# Sequential Edits to a Nanobody against 6-Carboxy-5,6,7,8-tetrahydropterin Synthase

The target is 6-carboxy-5,6,7,8-tetrahydropterin synthase from Bdellovibrionota, and the binder is a nanobody. Both chains are numbered sequentially from their first residue.

Target sequence: MSEFKGFFRIQIRKEALKFSSAHMTVFADGTKENLHGHNYRTVVKLEFERFSLAEMLPFADLKAEMRKICAEWDEKVLLPAECPLLKLSSAANDASVDFELCGKRYVLPKDEVVFLPVDNVTTETLAKLFAERMAAALSRSALERAKVRSLEATVEEMLGQGASYVVAL

Starting nanobody sequence: QVQLVESGGGLVQAGGSLRLSCVVSGSISNILRMGWYRQAPGKQRELVAAIFASGNTYYVDSVKGRFTISKDNAKKTVYLQMNSLKPEDTADYFCNLLFGNGPVGFVWGQGTQVTVSS

Co-folded model of the target and the binder:
């Protein structure tokens, strides 16, 4: 008999599961960074108790969702929809987004902007959104069959600098 | 397609009250925030109040304590209760909806006029 209790952990980290985005961190004093960007990398980890030939994990579904999120954010300006210092201007043009952030005005092509349900765009908030979308995309039956305990998403803005968020399942 | 229909504007004496309504129609997924803007003659449109998906709210300083933004999810309606109205509140009021994951989705209403007489 084994004296050890354990569980499995898998990691999905691939060069193609990345996105390059521009953003501006907002500070508590109502100022912000200038518009700039990062080459973000993503990692997803699952912890689970049950692995057998008959109970295959949905790796293809995990990778497909990671690829989808990365594609949605890639080559975009990411804006915090819940930031009170973000103000939309009246647009005369269907192809543009006119907005003010912390008193500074921007006009960008509509298809180059993504609004996120966060009050600030940081690696921490990106990791949380990524993890929550990953968890929501997985079949509940697949999670139960493998006894998945948690899903963690990591967003790195450079090697060795990033944030992780863990969803308990 | 998403459409916004404002109502509730009109002429009111200073010190009075109005309640603006904004009814959202069409297929909607993932509303990020809802807001009221106003534009007085010769001025730029300004954000007056917002309610976020989190439930948090925002008010511009000039209306804080007098205006209240709220929503009724069952009726797909956003309200702006405007109390203690002043002549400087005279403007066209516009509802704005920001929605969607990824591709930008936002809609403006056509506006409703509020006139506050002294």

All structures and binding effects described here are computed, the latter from a model's own assessment of each interface, and none has been measured.

1. The first variant carries the edit S54F in CDR2. In the starting design, the binder's Ser54 forms two hydrogen bonds to the target's Glu82, one through its backbone and one through its side chain. Predicted binding is strongly reduced, and the starting design remains the working design. Phe54 only grazes Glu82, and the neighboring backbone hydrogen bond from binder Ala53 to Glu82 is also lost. Binder Phe106 and Trp108 gain contacts with target Ser90, but these do not compensate. A likely reason is that a bulky, nonpolar phenylalanine cannot replace the hydrogen bond that serine's side chain offers to an acidic residue.

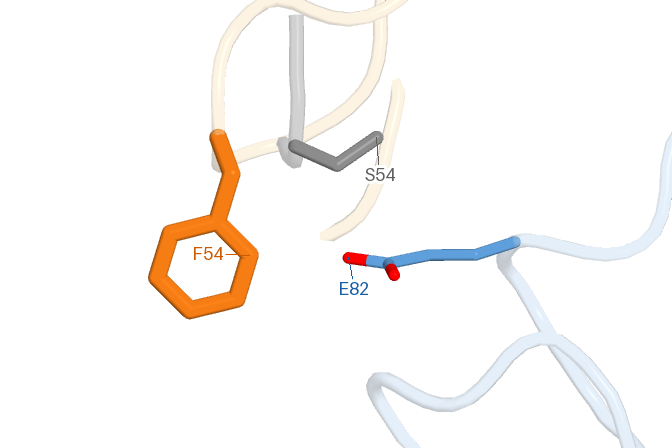
Close-up of S54F with the target's Glu82; the old side chain is gray, the new one orange and the target residue blue. Throughout, dashed lines are the polar contacts of just the one model drawn; only those that persist from model to model count as bonds in the text.

2. The next variant combines L32V in CDR1 with N96Y in CDR3. Leu32 of the binder lies against target residues Ala81, Phe115 and Pro117, while Asn96 makes only slight contact with target Leu88. Together the edits are predicted to weaken binding, and they are not carried forward. Val32 keeps Ala81 and Pro117 but loses Phe115, and Tyr96 touches Leu88 as lightly as asparagine did. Elsewhere, binder residues Leu47, Phe106 and Trp108 lose their contacts with target Lys87, Lys110 and Leu88, respectively. Valine is smaller than leucine and may fill the hydrophobic patch less well, though the pair cannot be separated here.

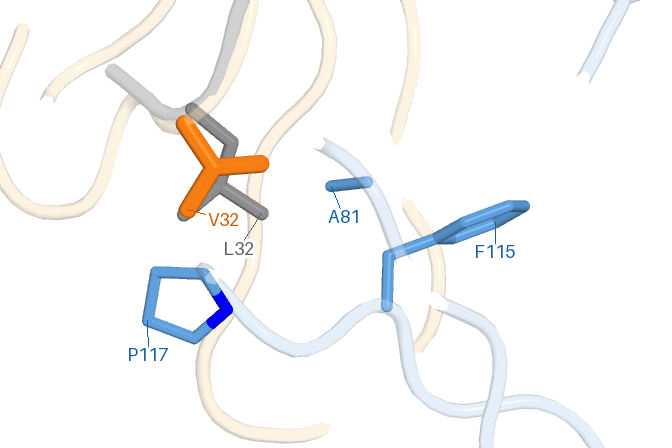
Close-up of L32V with the target's Ala81, Phe115 and Pro117.

3. Three CDR3 edits are made at once: G100N, V104L and F106N. In the working design Gly100 has no steady contact with the target, Val104 rests on target Phe115, and Phe106 covers target Val97 and Lys110. Predicted binding is improved, and this variant becomes the working design. Asn100 now brushes Phe115, Leu104 lies lightly near Lys110, and Asn106 sits against target Leu88. The backbone of binder Pro103 gains a hydrogen bond to Lys110, while binder Leu47 loses its contact with Lys87. The new hydrogen bond may contribute to the gain, but the three edits arrive together and none can be credited alone.

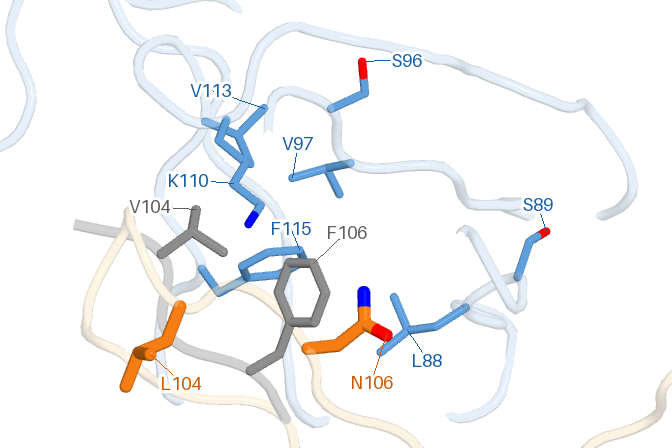
Close-up of V104L and F106N with the target's Leu88, Ser89, Ser96, Val97, Lys110, Val113 and Phe115.

4. Two adjacent CDR2 edits follow, F52L and A53V. Phe52 lies against target Ala81 and Glu82, and the backbone of Ala53 hydrogen-bonds to Glu82. The combination is computed to be highly unfavorable, so the working design stands. Leu52 retains Glu82 but not Ala81, and Val53 has only a slight contact with Glu82 in place of the hydrogen bond. The losses spread: binder Arg33 gives up its hydrogen bonds to the backbones of Ala81 and Cys83, and binder Ser54 its backbone hydrogen bond to Glu82. Binder Leu32 gains target Leu116. The extra bulk at position 53 may disturb the loop, although the loss of the aromatic ring at 52 could matter as well.

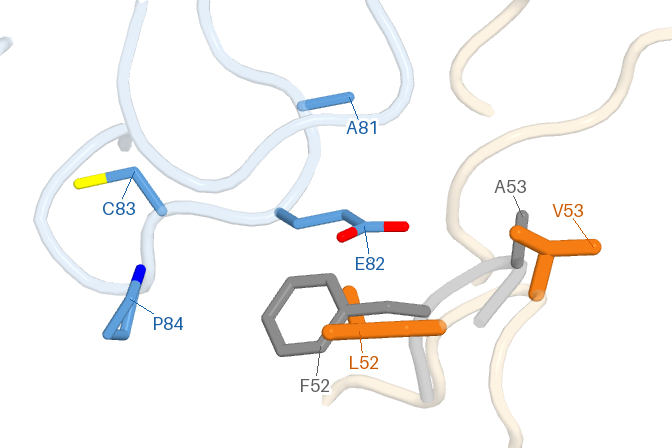
Close-up of F52L and A53V with the target's Ala81, Glu82, Cys83 and Pro84.

5. R33Q is a single edit in CDR1. The side chain of Arg33 hydrogen-bonds to the backbones of three target residues, Ala81, Cys83 and Leu86. Without it, predicted binding is much weaker, and arginine is kept. Gln33 holds only the bond to Ala81, the modelled binding pose shifts, and the hydrogen bond between binder Pro103 and target Lys110 disappears. Glutamine is shorter than arginine and carries no charge, so it probably cannot span the same set of backbone groups.

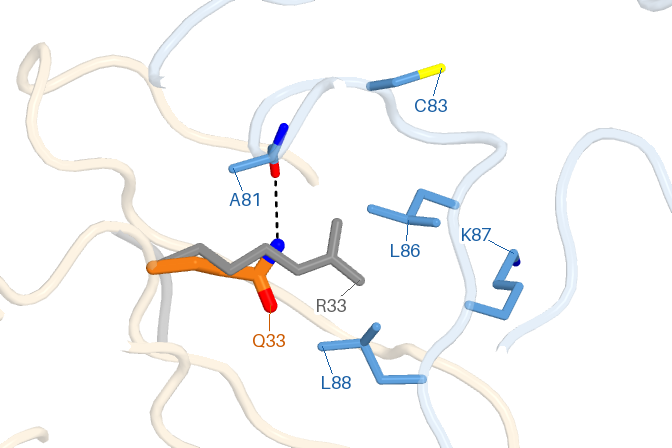
Close-up of R33Q with the target's Ala81, Cys83, Leu86, Lys87 and Leu88.

6. This variant changes three CDR2 positions: F52Y, A53G and Y58H. Phe52 touches target Ala81 and Glu82, Ala53 provides its backbone hydrogen bond to Glu82, and Tyr58 lies against target Pro84. Predicted binding is reduced, and none of the edits is retained. Tyr52 keeps Glu82 but loses Ala81, His58 still covers Pro84, and Gly53 merely brushes Glu82. Glycine is more flexible than alanine, which may make the lost backbone hydrogen bond harder to hold, but the share of each edit remains unknown.

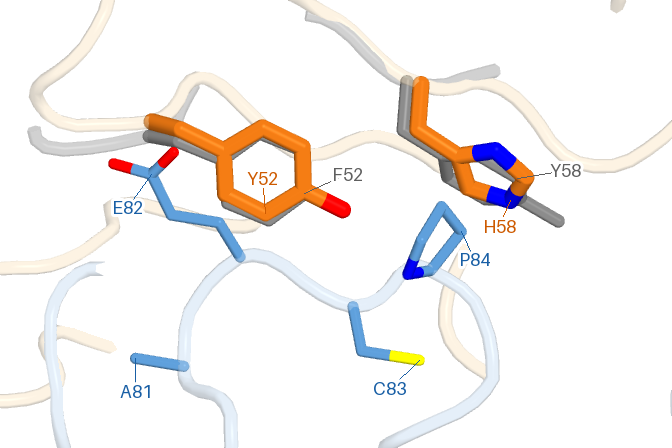
Close-up of F52Y and Y58H with the target's Ala81, Glu82, Cys83 and Pro84.

7. R33Q now appears together with A53G and Y58H. The residues replaced are Arg33, with its three hydrogen bonds to the target's backbone at Ala81, Cys83 and Leu86; Ala53, bonded through its own backbone to Glu82; and Tyr58, resting on Pro84. The set is predicted to weaken binding severely, and the working design is unchanged. The model reaches no dependable placement for this variant, so its contacts cannot be read. Loss of the arginine is a probable contributor, since R33Q alone has a similarly large predicted cost.

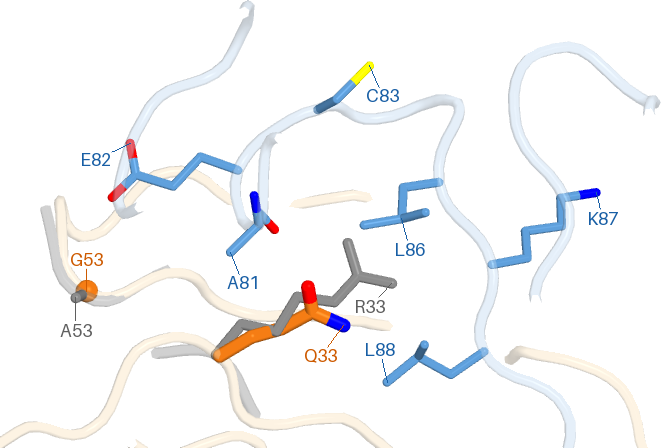
Close-up of R33Q and A53G with the target's Ala81, Glu82, Cys83, Leu86, Lys87 and Leu88.

8. F52Y is examined alone. Phe52, in CDR2, lies against target Ala81 and Glu82. The edit is computed to be unfavorable and is set aside. Tyr52 rests on the same two target residues, and no other contact changes, so the contacts do not explain the result.

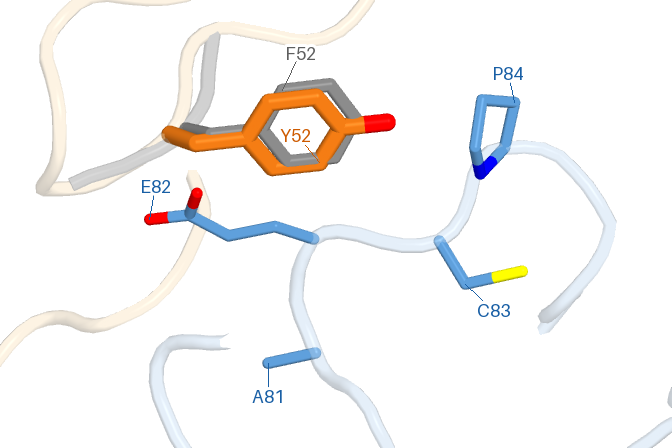
Close-up of F52Y with the target's Ala81, Glu82, Cys83 and Pro84.

9. S54F returns, this time in the working design with the edited CDR3. Ser54 still makes its backbone and side-chain hydrogen bonds to target Glu82. Predicted binding is again far weaker, and serine stays. No trustworthy pose emerges for the variant. The outcome agrees with the earlier inference that a large nonpolar ring is a poor substitute for a small polar side chain beside Glu82.

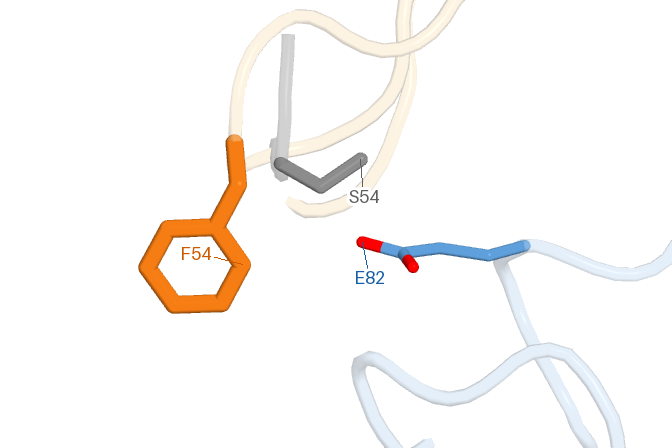
Close-up of S54F with the target's Glu82.

10. In CDR3, the edit N100K replaces an asparagine that only grazes target Phe115. Predicted binding is essentially unchanged, and the working design keeps Asn100. Lys100 has no steady contact with the target. Because the asparagine touched so little, there was probably little to lose.

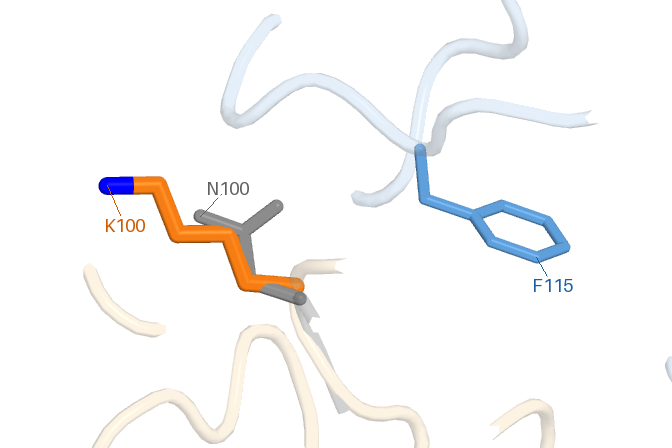
Close-up of N100K with the target's Phe115.

11. Y58H is isolated in this variant. Tyr58, in CDR2, rests against target Pro84. The edit is predicted to strengthen binding, and His58 enters the working design. Histidine, a smaller aromatic residue, still covers Pro84. Other contacts rearrange: binder Arg33 now also lies along target Leu86, and binder Leu104 reaches target Val97 and Phe115. In exchange, binder Leu98 loses Ala81, Pro103 loses its hydrogen bond to Lys110, and Asn106 loses Leu88. The better-buried Leu104 may account for part of the gain.

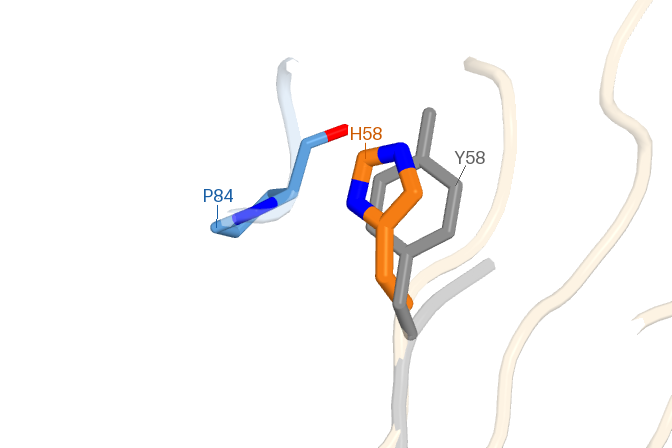
Close-up of Y58H with the target's Pro84.

12. Three edits are combined: L32M in CDR1, A53Q in CDR2 and N96V in CDR3. Leu32 contacts target Phe115 and Pro117, Ala53 supplies the backbone hydrogen bond to Glu82, and Asn96 lightly touches Leu88. Predicted binding drops sharply, and the working design is kept. Met32 meets Ala81, Leu116 and Pro117 but no longer Phe115; Gln53 only skims Glu82 and Pro117; Val96 touches Leu88 no more firmly than before. The contacts of Arg33 with Leu86 and of Leu104 with Val97 and Phe115 vanish, while those the Y58H edit had displaced return. Loss of the hydrogen bond at 53 is one plausible cause, but the edits are not separable.

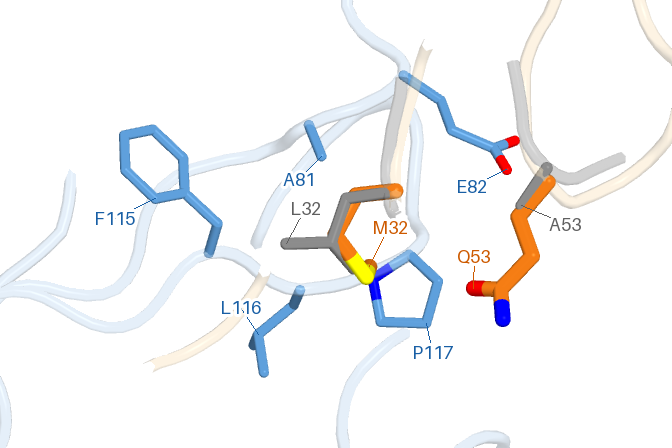
Close-up of L32M and A53Q with the target's Ala81, Glu82, Phe115, Leu116 and Pro117.

13. F52Y is placed in the working design that contains His58. Here Phe52 lies against target Glu82. The predicted effect is strongly unfavorable, and phenylalanine remains. Tyr52 touches both Ala81 and Glu82, and binder Leu98 regains Ala81. However, Arg33 loses its hydrogen bond to the backbone of Cys83 and its contact with Leu86, and Ala53 loses its backbone hydrogen bond to Glu82. These losses around the edited residue are a more likely cause than the contacts of the tyrosine itself.

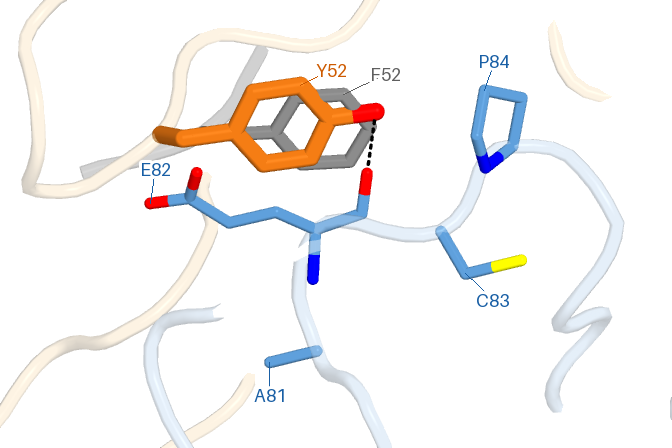
Close-up of F52Y with the target's Ala81, Glu82, Cys83 and Pro84.

14. R33Q is also repeated in this background. Arg33 hydrogen-bonds through its side chain to the backbones of target Ala81, Cys83 and Leu86 and lies against Leu86 as well. Predicted binding is much reduced, and the edit is not adopted. The model offers no reliable pose. The result fits the view that glutamine lacks the length and charge that arginine brings to this site.

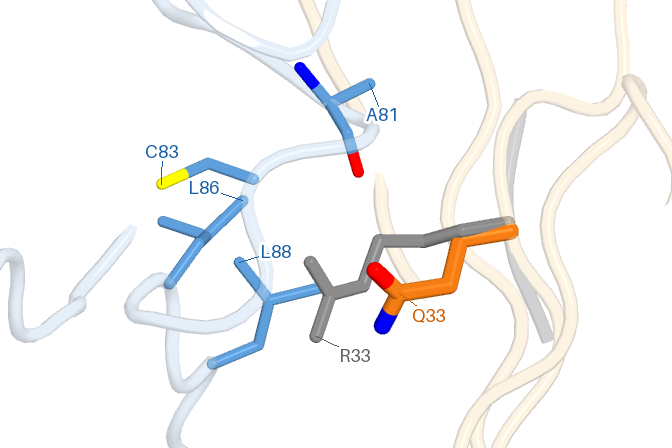
Close-up of R33Q, laid onto the earlier design's pose, with the target's Ala81, Cys83, Leu86 and Leu88.

15. L32F enlarges a CDR1 residue that contacts target Phe115 and Pro117. The edit is predicted to weaken binding by a large margin, and Leu32 is retained. No pose can be trusted, so there are no new contacts to compare. The larger, rigid aromatic ring may simply fit poorly where leucine sits.

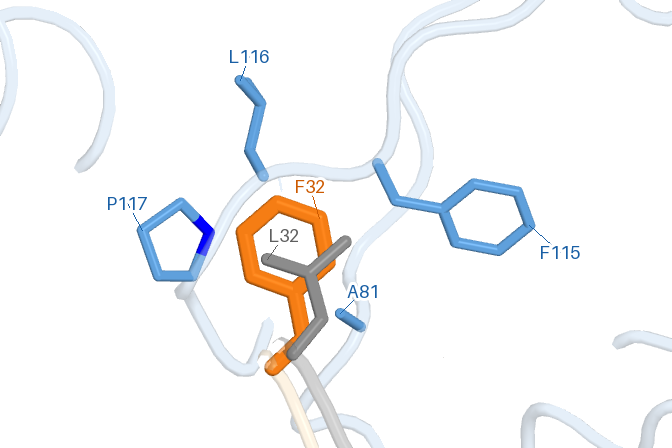
Close-up of L32F with the target's Ala81, Phe115, Leu116 and Pro117.

16. R33W, H58N and N96M are introduced together. They replace the hydrogen-bonding Arg33, the His58 that covers target Pro84, and the Asn96 that lightly touches Leu88. Predicted binding is far weaker, and the working design does not change. The computed pose is again unreliable. Tryptophan has neither the charge nor the hydrogen-bonding capacity of arginine, which is a likely part of the problem, though the other two edits may add to it.

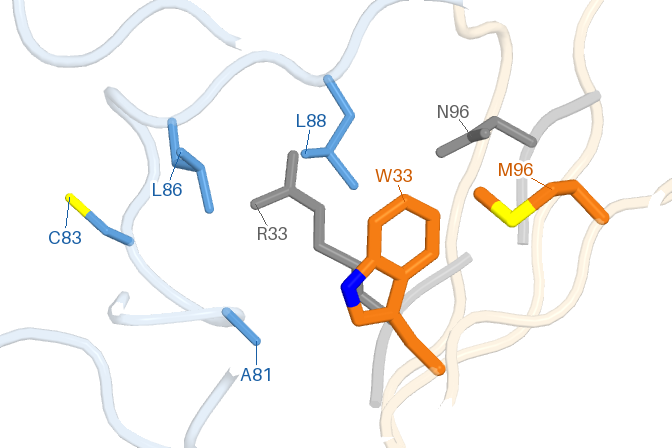
Close-up of R33W and N96M with the target's Ala81, Cys83, Leu86 and Leu88.

17. The last variant pairs I28V in CDR1 with F52Y in CDR2. Ile28 has no steady contact with the target, and Phe52 lies against Glu82. Predicted binding is stronger, and both edits are carried into the working design. Val28 also stays clear of the target, and Tyr52 still rests on Glu82. The contacts do not account for the gain. F52Y without I28V was unfavorable in both earlier backgrounds, and I28V has not been examined alone, so the benefit can be assigned only to the pair.

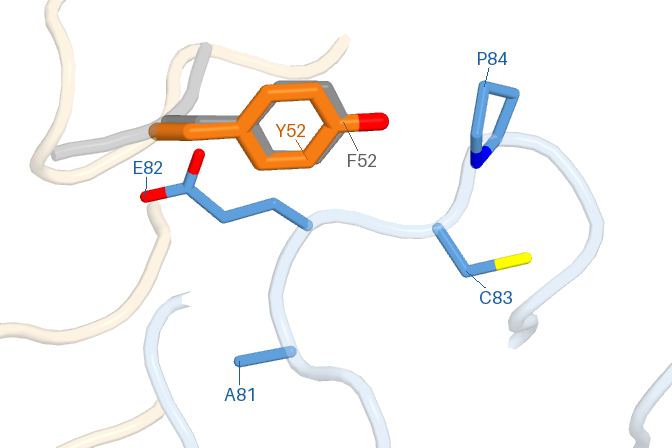
Close-up of F52Y with the target's Ala81, Glu82, Cys83 and Pro84.

This last variant is the best design overall. It differs from the start by I28V, F52Y, Y58H, G100N, V104L and F106N, and its predicted binding is far stronger.

Final nanobody sequence: QVQLVESGGGLVQAGGSLRLSCVVSGSVSNILRMGWYRQAPGKQRELVAAIYASGNTHYVDSVKGRFTISKDNAKKTVYLQMNSLKPEDTADYFCNLLFNNGPLGNVWGQGTQVTVSS

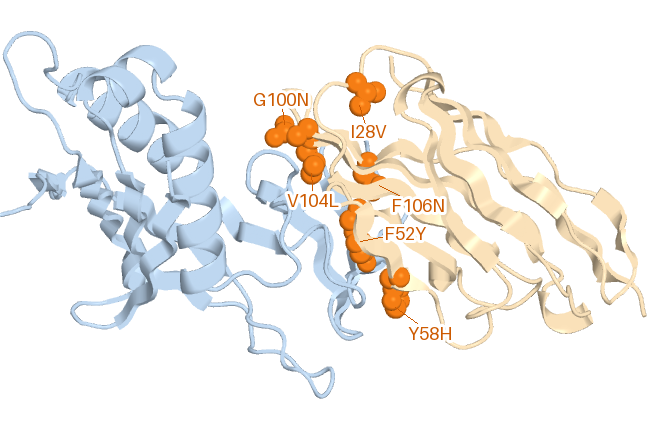
The whole final complex, with the target in pale blue, the binder in pale orange and the side chains that differ from the start shown as orange spheres.

The predictions favor a binder that satisfies the target's exposed backbone around Ala81 to Leu86, bonds to Glu82, and covers the nearby hydrophobic surface. Position 33 calls for a long, charged, hydrogen-bonding side chain: arginine serves the backbones of Ala81, Cys83 and Leu86, and every variant lacking it is predicted to be far weaker. Position 54 calls for a small polar residue, since serine bonds to Glu82 and phenylalanine fails in both backgrounds. Alanine at 53 also appears worth keeping for its backbone hydrogen bond to Glu82, although its replacements were only examined alongside other edits.

Around Phe115, leucine is the favored residue at position 32. Phenylalanine is unfavorable there on its own, while the evidence against valine and methionine comes from combinations. At position 58, histidine is preferred to tyrosine over Pro84. Position 52 accepts an aromatic residue, but whether tyrosine helps depends on its background. In CDR3, Leu104 covers Val97 and Phe115 in the final model, and the side chain of Asn106 hydrogen-bonds to the backbone of Ser89; their benefit was seen only jointly with G100N. Position 100 itself tolerates either asparagine or lysine.

What the predictions advise against is shortening or neutralizing the arginine, placing bulky nonpolar groups beside Glu82, and assuming that an edit keeps its effect when the residues around it change.